# Dihydrofolate reductase and a helical minibinder: a study in side-chain replacement

Dihydrofolate reductase, the enzyme that reduces dihydrofolate to tetrahydrofolate, presents this binder with a mixed surface. Greasy side chains (Leu28, Phe31, Pro51, Phe52, Leu55) lie among charged ones (Asp27, Arg44, Lys56, Arg58) and a polar loop running from Lys16 to His23. A binder must cover the first group without stranding the second. The 71-residue minibinder studied here approaches with three helices.

Every structure and effect described below is computed, not measured: a plausible forecast from a structural model that no experiment has checked.

Target, dihydrofolate reductase: MISLVVARARNGVIGKDNTIPWHAPEDLAFFQRETIGGAIIMGRNTWDSLPFKPLKGRMNIVVSSRDIKGVLTVRSIGAAIQAAQDAGYMRIYGIGGSGIYSEMLGYADRLLITEVDLEIADADAFFPELGPEWSDVQEIELRAADPKCVAHEWVRVSAG

Starting binder: MTFEEQAMELLKELVEAGYPRDEIEDLLSIYMARQADAFYKGIESPEEKERLAERMPEAILEYLEEAEKNQ

Folding the sequences together gives this model.
């Protein structure tokens, strides 16, 4: 099962200006609980951002044109998925950034999207608009306010 | 508030809530991973990226060590 895990503010915003005006420990715990024991696929910027490398208890895979010391590096999403499957991982997660989300969307069976009830002015990174092949099948309230966070599970329906 | 300052505020919150150190490290790394595009926006220099990446872990570890000594 190939999933994307993303948090976004209103209007699909996933980032702004080196400043992130919110955090929600409940969303971080959700991400941890979901991804532990799986394989995670990320871009170089996401890997470089980790203060503590690798994310423990998960097979860490970086998609990059150049090898990166200390982590499995592959050249494509297809190669990343194959490496995870060859290692015996049944749960495979795209964890960002925006380039990984865009490239993996066509491979994904499932999206886990945390909706953060916050408006961010002058936003400059966005999660792709979802087509009608995606169905929102479940929601889980993670945080009731300040900001409100609700995780949504989306599944691909157009394959059937 | 800067991205680094926000990460340090989250760190403080997790320490005060009594999370064990390995949980704090993982949750902070998750926080940074979900924000990476915003953190590195407009930074194309490998040298500048390295400088930012080195500073964050050092600050976090220093805070964790101080918190353990003072509690």
């Amino acid at each position: 099962m190939i999933s994307l895990v993303v948090a976004r503010a209103r209007n699909g915003v996933i980032g702004k200006d080196n400043t992130i005006p919110w955090h929600a420990p409940e969303d971080l715990a959700f991400f941890q609980r979901e991804t532990i024991g799986g394989a995670i696929i990320m871009g170089r910027n996401t890997w470089d951002s980790l203060p503590f490398k690798p994310l423990k208890g998960r097979m860490n895979i970086v998609v990059s044109s150049r090898d990166i010391k200390g982590v499995l590096t592959v050249r494509s999403i297809g190669a990343a998925i194959q490496a995870a499957q060859d290692a015996g991982y049944m749960r495979i997660y795209g964890i960002g950034g925006s380039g990984i989300y865009s490239e993996m969307l066509g491979y994904a069976d499932r999206l886990l999207i945390t909706e953060v009830d916050l408006e961010i002015a002058d936003a400059d990174a966005f999660f792709p608009e979802l087509g009608p092949e995606w169905s929102d099948v479940q929601e889980i309230e993670l945080r009731a306010a300040d900001p409100k966070c609700v995780a949504h599970e989306w599944v691909r329906v157009s394959a059937g | 508030m800067t991205f680094e300052e926000q990460a340090m505020e989250l760190l403080k919150e997790l320490v005060e809530a009594g999370y064990p150190r390995d949980e704090i490290e993982d949750l902070l790394s998750i926080y940074m991973a979900r924000q990476a595009d915003a953190f590195y926006k407009g930074i194309e220099s490998p040298e500048e990226k390295e400088r930012l990446a080195e500073r964050m872990p050092e600050a976090i570890l220093e805070y964790l060590e101080e918190a353990e000594k003072n509690q």

The starting binder is the first reference. Each mutant is built on the current reference and compared with it, and replaces it only if predicted to be better.

## Leucine 28 to glutamate, arginine 34 to glycine

The thing to know about leucine 28 to glutamate with arginine 34 to glycine is that the pair is predicted to weaken the interaction with the target greatly. The reference stays. In helix 2, the binder's Leu28 only grazes Pro51, but Arg34 forms a salt bridge with Asp27, hydrogen-bonds to the backbone of Val6 and packs against Val6, Ala7 and Phe31. The model finds no reliable placement for the mutant, so its contacts cannot be read. Glycine has no side chain to replace arginine's charge, which probably contributes.

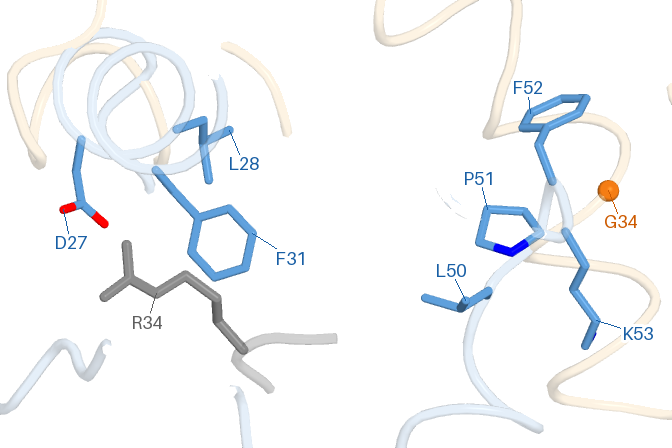
Arginine 34 to glycine, with the old side chain in gray, the new residue in orange and target residues including Asp27, Leu28 and Phe31 in blue, the mutant being overlaid on the earlier pose. Dashes in these pictures mark polar contacts in a single prediction; the text follows the consensus of the predictions, so the two can differ.

## Aspartate 26 to glutamine, methionine 56 to phenylalanine

The binder bearing aspartate 26 to glutamine and methionine 56 to phenylalanine is predicted to engage the target about as tightly as the reference, which is kept. Asp26, in helix 2, hydrogen-bonds to Gln32 and pairs with Arg58. Gln26 instead hydrogen-bonds to Arg58 and the backbone of Lys56, and packs on Leu55 and Lys56. In helix 3, Phe56 packs on Pro51, which Met56 hardly reaches. The new polar contacts may offset the lost salt bridge.

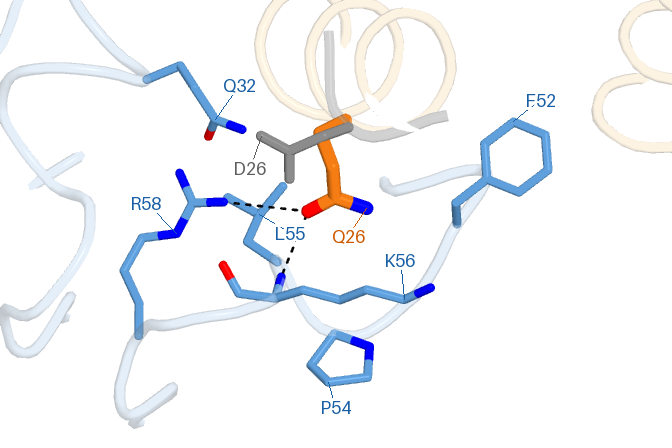
Aspartate 26 to glutamine, near Gln32, Leu55, Lys56 and Arg58 of the target.

## Glutamate 25 to methionine, proline 46 to histidine

When introduced into this binder, glutamate 25 to methionine and proline 46 to histidine are together predicted to improve binding to the target. This mutant becomes the reference. Glu25, in helix 2, packs on Phe52 and forms a salt bridge with Lys56; Met25 gives up the salt bridge but keeps Phe52. In helix 3, Pro46 has no steady contact, whereas His46 packs on Arg44. The binder's Lys41 also gains Asp17. A greasy methionine probably suits aromatic Phe52, though the share of each mutation is unknown.

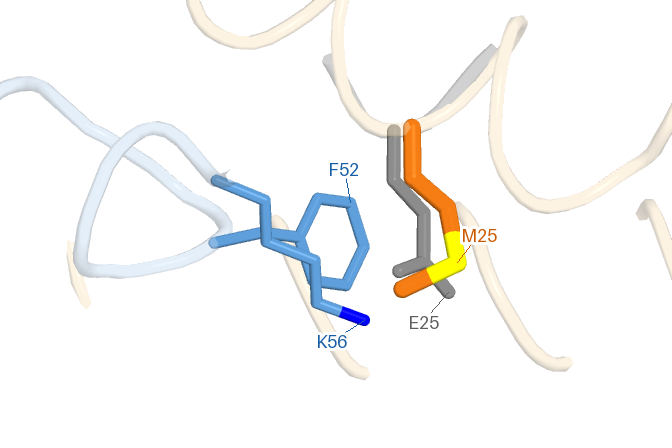
Glutamate 25 to methionine, beside Phe52 and Lys56 of the target.

## Glutamate 13 to tyrosine, tyrosine 31 to alanine, isoleucine 60 to tyrosine

Computed scoring of glutamate 13 to tyrosine, tyrosine 31 to alanine and isoleucine 60 to tyrosine places the triple mutant below the reference, which stays. In helix 1, Tyr13 packs on Pro25 but loses Glu13's hydrogen bond to His23. In helix 2, Ala31 keeps Leu28 but not His23, and Leu10 also leaves His23. In helix 3, Tyr60 still packs on Pro51 and Phe52. Phe3 gains Asn18 and Thr19, and Ile30 gains Leu55. The combined retreat from His23 may outweigh these gains.

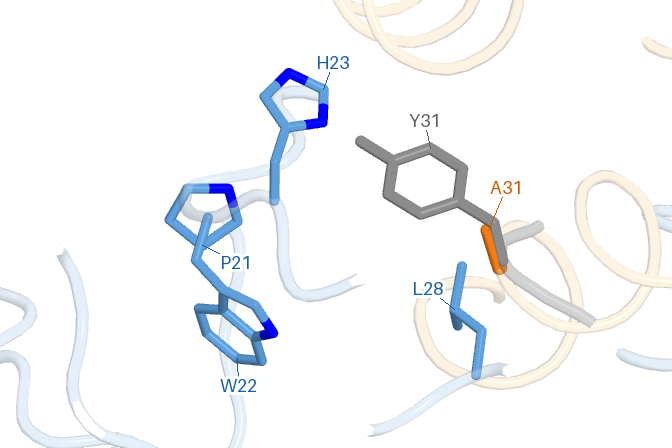
Tyrosine 31 to alanine, facing Trp22, His23 and Leu28 of the target.

## Alanine 36 to asparagine, histidine 46 to glutamine

The thing to know about alanine 36 to asparagine with histidine 46 to glutamine is that the pair is predicted to leave the interaction with the target about unchanged. The reference stands. In helix 2, Ala36 packs on Asn45 and Thr46; Asn36 turns to Ile14, including its backbone, and to Tyr101. Gln46 hydrogen-bonds to Arg44, on which His46 packs. Arg34 exchanges the backbone of Val6 for that of Val5 and adds Thr114, while Met32's backbone loses Ser49 and Lys49 loses Asn45. New polar contacts seem to repay the lost ones.

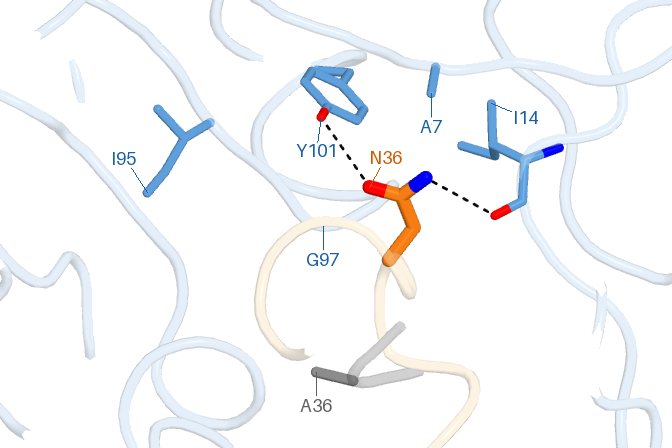
Alanine 36 to asparagine, near Ile14, Gly97 and Tyr101 of the target, with the old binder overlaid on the new pose.

## Leucine 10 to glycine, glutamate 50 to arginine

The binder bearing leucine 10 to glycine and glutamate 50 to arginine is predicted to engage the target less tightly than the reference, which is retained. Leu10, in helix 1, packs on His23 and Leu28; Gly10 makes no steady contact. Glu50, in helix 3, forms a salt bridge with Arg44 while lying close to like-charged Asp48. Arg50 holds neither. Ile30 gains Leu55. The likely cost is a greasy contact and a charge pair lost together.

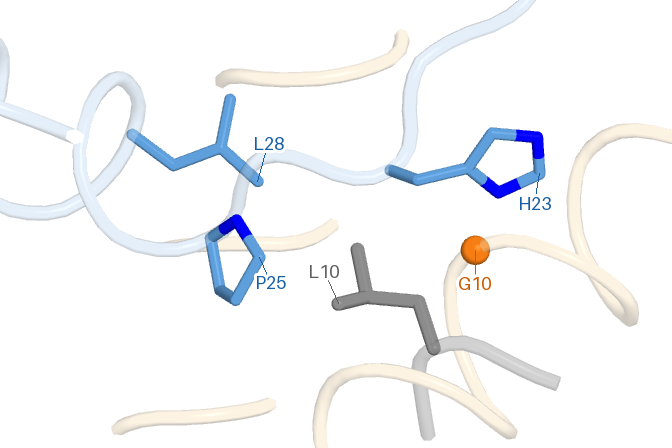
Leucine 10 to glycine, opposite His23, Pro25 and Leu28 of the target.

## Phenylalanine 3 to tryptophan, aspartate 26 to glycine, methionine 32 to serine

When introduced into this binder, phenylalanine 3 to tryptophan, aspartate 26 to glycine and methionine 32 to serine are together predicted to impair binding to the target. The reference remains. In helix 1, Phe3 packs on Pro21, but Trp3 only brushes Asn18. In helix 2, Gly26 loses both Gln32 and Arg58, and Ser32 keeps its backbone hydrogen bond to Ser49 but loses Pro51. Leu27 also leaves Gln32, while Leu10 gains Pro25 and Ile30 gains Leu55. Glycine and serine are probably too small to replace the lost contacts.

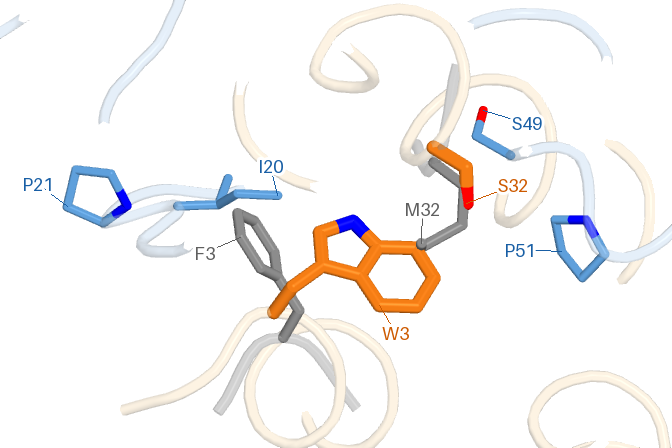
Phenylalanine 3 to tryptophan and methionine 32 to serine, near Ile20, Pro21, Ser49 and Pro51 of the target.

## Phenylalanine 3 to methionine, leucine 61 to phenylalanine

Computed scoring of phenylalanine 3 to methionine with leucine 61 to phenylalanine places the mutant about level with the reference, which is unchanged. In helix 1, Phe3 packs on Pro21 and Met3 on Thr19. In helix 3, Leu61 and Phe61 both pack on Phe52. Gln6 gains a hydrogen bond to Thr19, and Lys41 loses Asp17. Both mutations exchange one greasy side chain for another, which may explain the small effect.

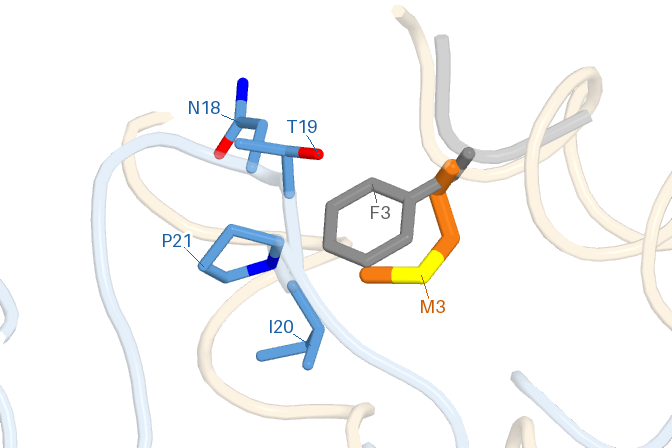
Phenylalanine 3 to methionine, near Thr19, Ile20 and Pro21 of the target.

## Glutamine 6 to methionine, aspartate 37 to glutamate

The thing to know about glutamine 6 to methionine with aspartate 37 to glutamate is that the pair is predicted to make little difference to the interaction with the target. The reference is kept. In helix 1, Gln6 packs on Ile20 and Pro21, Met6 on Pro21 and His23. At the end of helix 2, Glu37 keeps Asp37's hydrogen bonds to Ser98 and its backbone, and adds packing on Gly97 and Ser98. Unchanged charge at position 37 probably helps preserve the contact.

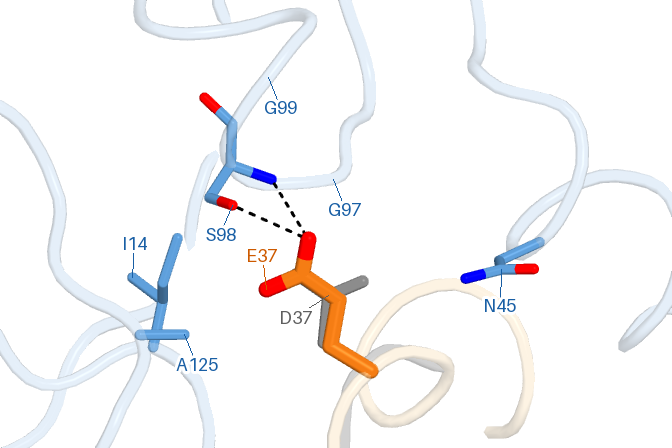
Aspartate 37 to glutamate, near Asn45, Gly97 and Ser98 of the target.

## Glutamate 23 to arginine, alanine 36 to valine

The binder bearing glutamate 23 to arginine and alanine 36 to valine is predicted to engage the target about as tightly as the reference, which stays. Both residues lie in helix 2. Glu23 hardly meets Gln32, whereas Arg23 hydrogen-bonds to it. Val36 packs on Asn45 and Thr46, as Ala36 does. Ser29 gains Leu50 and Asp37 packs on Ser98, but Met32's backbone loses Ser49. The contacts do not show why these gains count for so little.

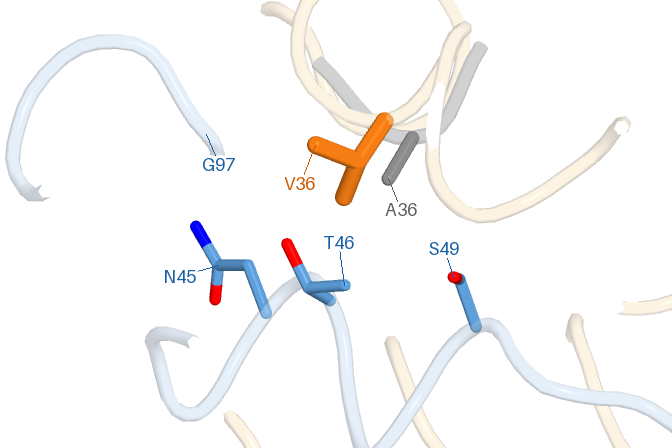
Alanine 36 to valine, near Asn45, Thr46 and Ser49 of the target.

## Leucine 10 to tyrosine, aspartate 26 to histidine

When introduced into this binder, leucine 10 to tyrosine and aspartate 26 to histidine are together predicted to impair binding to the target severely. The reference stays. Tyr10 keeps Leu10's packing on His23 and Leu28 and adds Pro25. His26 hydrogen-bonds to Gln32 and Arg58 and packs on Leu55, but the salt bridge with Arg58 is gone. Glu13 gains His23 and Ile30 gains Leu55; Leu27 loses Gln32 and Tyr31 loses His23. These modest exchanges do not account for so large a drop.

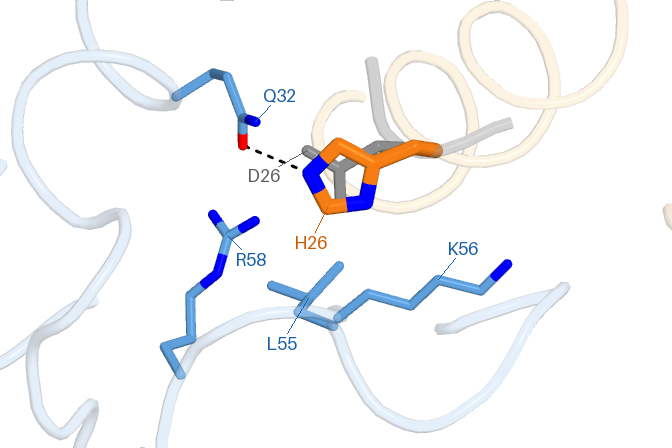
Aspartate 26 to histidine, near Gln32, Leu55 and Arg58 of the target.

## Glutamine 6 to arginine, glutamine 35 to asparagine, proline 57 to alanine

Computed scoring of glutamine 6 to arginine, glutamine 35 to asparagine and proline 57 to alanine places the triple mutant far above the reference, and it becomes the new one. In helix 1, Gln6 packs on Ile20 and Pro21; Arg6 keeps Pro21 and hydrogen-bonds to the backbone of both. In helix 2, Gln35 skims Pro21 and Trp22, while Asn35 packs on Ile20. In helix 3, Ala57 keeps proline's contacts with Pro51 and Phe52. Glu9 gains His23. Arginine's hydrogen bonds to the polar loop backbone are a plausible source of the gain, but the three mutations are not separated.

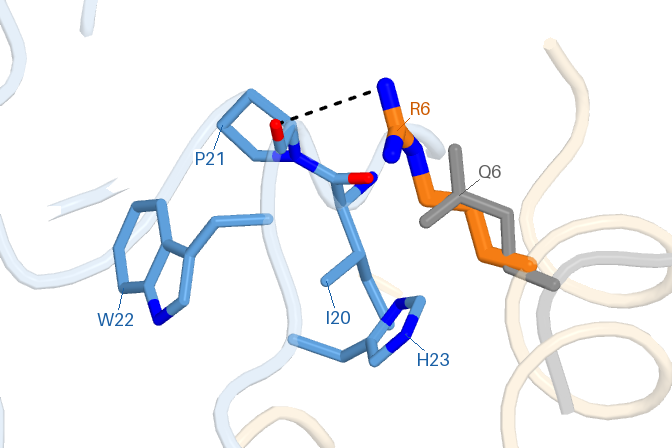
Glutamine 6 to arginine, along Ile20, Pro21 and His23 of the target.

## Glutamate 13 to methionine, glutamate 23 to aspartate, aspartate 26 to arginine

The thing to know about glutamate 13 to methionine, glutamate 23 to aspartate and aspartate 26 to arginine is that together they are predicted to weaken the interaction with the target. The reference holds. Met13 packs on His23 and Pro25 in place of Glu13's hydrogen bond to His23, which Glu9 now supplies. Asp23 loses even the slight touch on Gln32. Arg26 loses Gln32 and sits near Arg58, where like charges probably repel. Ile30 gains Leu55, but Leu10 leaves His23, Leu27 leaves Gln32, and Ala38 loses a backbone hydrogen bond with Asn18.

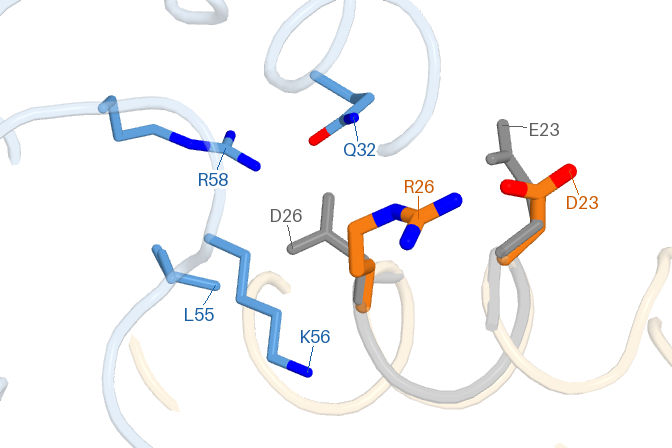
Glutamate 23 to aspartate and aspartate 26 to arginine, near Gln32, Lys56 and Arg58 of the target.

## Arginine 6 to phenylalanine, glutamate 13 to arginine, serine 29 to tryptophan

The binder bearing arginine 6 to phenylalanine, glutamate 13 to arginine and serine 29 to tryptophan is predicted to engage the target far less tightly than the reference, which stays. Phe6 packs on Ile20, Pro21 and His23 but loses Arg6's backbone hydrogen bonds. Arg13 scarcely meets His23. In helix 2, Trp29 covers Pro51, Phe52, Leu55 and Lys56 but gives up Ser29's hydrogen bond to the backbone of Phe52. Elsewhere, Leu10 loses Leu28, Ala38 loses Asn18 and Glu50 loses Arg44. Wider greasy contact seems not to repay the lost polar contacts.

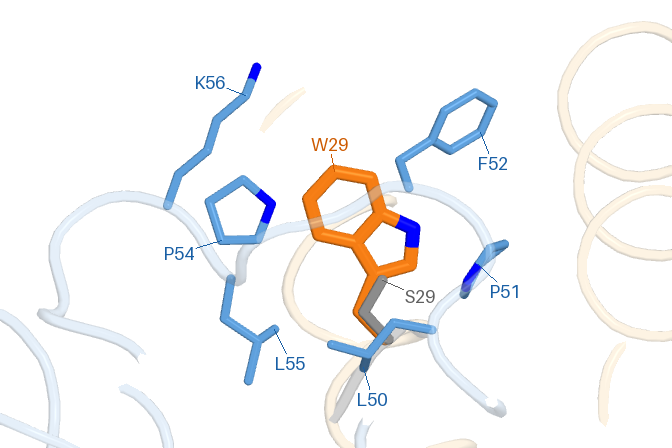
Serine 29 to tryptophan, over Pro51, Phe52, Leu55 and Lys56 of the target.

## Leucine 10 to phenylalanine, lysine 41 to isoleucine, alanine 53 to phenylalanine

When introduced into this binder, leucine 10 to phenylalanine, lysine 41 to isoleucine and alanine 53 to phenylalanine are together predicted to impair binding to the target. The reference is retained. Phe10 keeps His23, Pro25 and Leu28, and Phe53, in helix 3, still packs on Ser49. In the loop after helix 2, Lys41 forms a salt bridge with Asp124 and packs on Asp17; uncharged Ile41 only packs on Asp124, a likely loss. Asp37 gains Gly97, while Glu9 and Tyr31 leave His23 and Ser29 leaves Pro51.

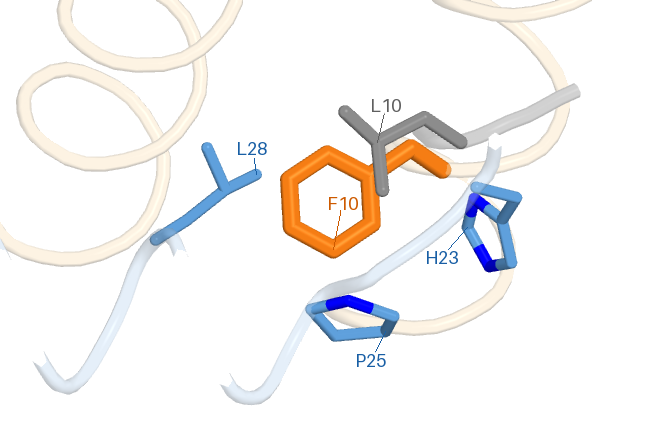
Leucine 10 to phenylalanine, against His23, Pro25 and Leu28 of the target.

## Glutamate 23 to glutamine, tyrosine 40 to phenylalanine

Computed scoring of glutamate 23 to glutamine with tyrosine 40 to phenylalanine places the mutant above the reference, and it takes over that role. Gln23 hydrogen-bonds to Gln32, which Glu23 hardly touches. Phe40, late in helix 2, keeps tyrosine's packing on Asn45, Asp48 and Ser49 but loses the hydrogen bond to the backbone of Asp48. Asp37 exchanges Ser98 for Asn45, Glu9 leaves His23 and Ala36 leaves Thr46. The contacts do not clearly explain the gain, since Arg23 made the same bond to Gln32 without a clear benefit.

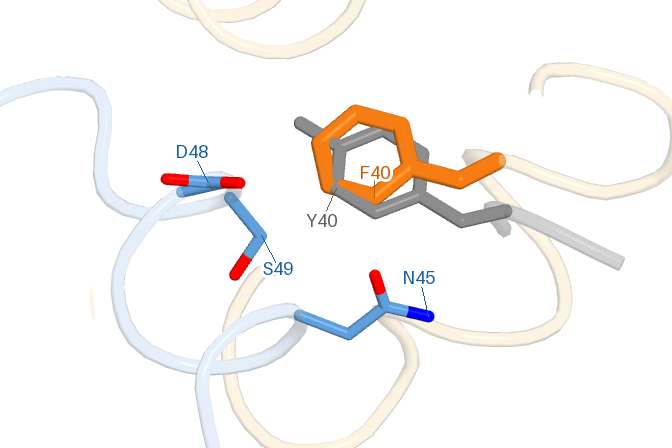
Tyrosine 40 to phenylalanine, against Asn45, Asp48 and Ser49 of the target.

## Phenylalanine 3 to leucine, tyrosine 31 to glutamine

The thing to know about phenylalanine 3 to leucine with tyrosine 31 to glutamine is that the pair is predicted to leave the interaction with the target about as it was. The reference is not replaced. Phe3 scarcely meets Ile20; Leu3 packs on it and forms a backbone-to-backbone hydrogen bond with Asn18. Gln31 keeps Leu28 and gains Ile20 but loses Tyr31's packing on His23. Ala36 regains Thr46. The gains near the loop may balance the loss at His23.

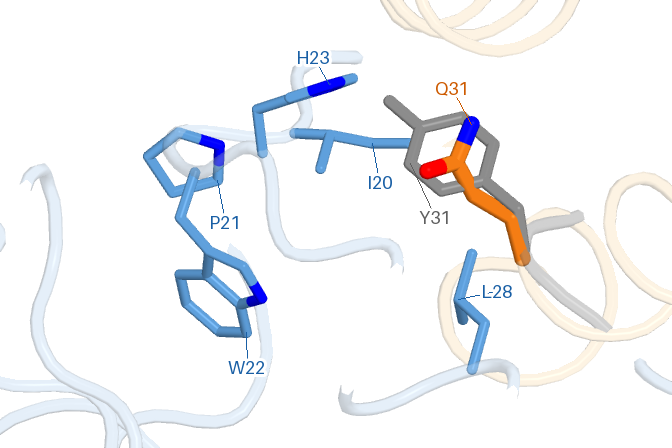
Tyrosine 31 to glutamine, near Ile20, His23 and Leu28 of the target.

## The final binder

The best predicted binder is the mutant carrying glutamine 23 and phenylalanine 40, together with the earlier Arg6, Met25, Asn35, His46 and Ala57. It is predicted to bind far better than the starting design.

Final binder: MTFEERAMELLKELVEAGYPRDQIMDLLSIYMARNADAFFKGIESHEEKERLAERMAEAILEYLEEAEKNQ

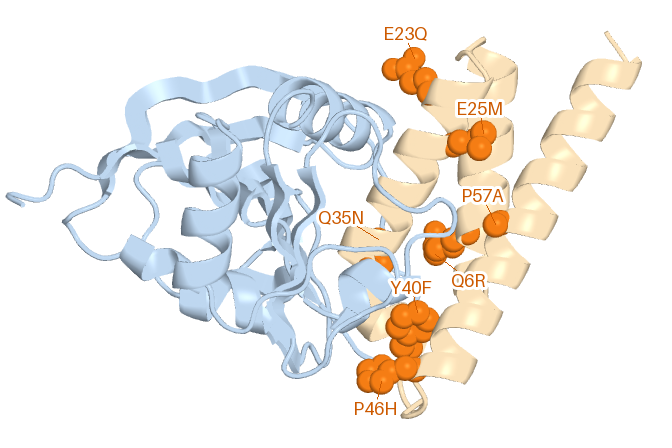
The whole complex, with the target in pale blue, the binder in pale orange and the side chains that differ from the start as orange spheres.

## What this target wants from a binder

The predictions favor greasy side chains where the target is greasy: leucine at 10 against His23, Pro25 and Leu28, and methionine at 25 against Phe52. Glycine, tyrosine and phenylalanine at 10 all appear in weaker mutants, though never alone. Size by itself is no remedy, as the mutant with tryptophan at 29 suggests.

Charge should answer charge. The final model pairs Arg34 with Asp27, Asp26 with Arg58, Glu50 with Arg44 and Lys41 with Asp17. Mutants that lose such pairs usually fare worse, although glutamine at 26 is tolerated; arginine there, facing Arg58, is best avoided. Glutamate at 13 is favored for its hydrogen bond to His23, since tyrosine, methionine and arginine all occur in weaker mutants.

Along the loop, arginine at 6 belongs to the largest improvement, but its backbone hydrogen bonds are absent from the final model, so its role remains uncertain. Glutamine at 23 and phenylalanine at 40 are favored as a pair. Positions 3, 36 and 61 look more permissive, although tryptophan at 3 occurs in a weaker mutant. Because mutations were always combined, these preferences are best treated as hypotheses to test one residue at a time.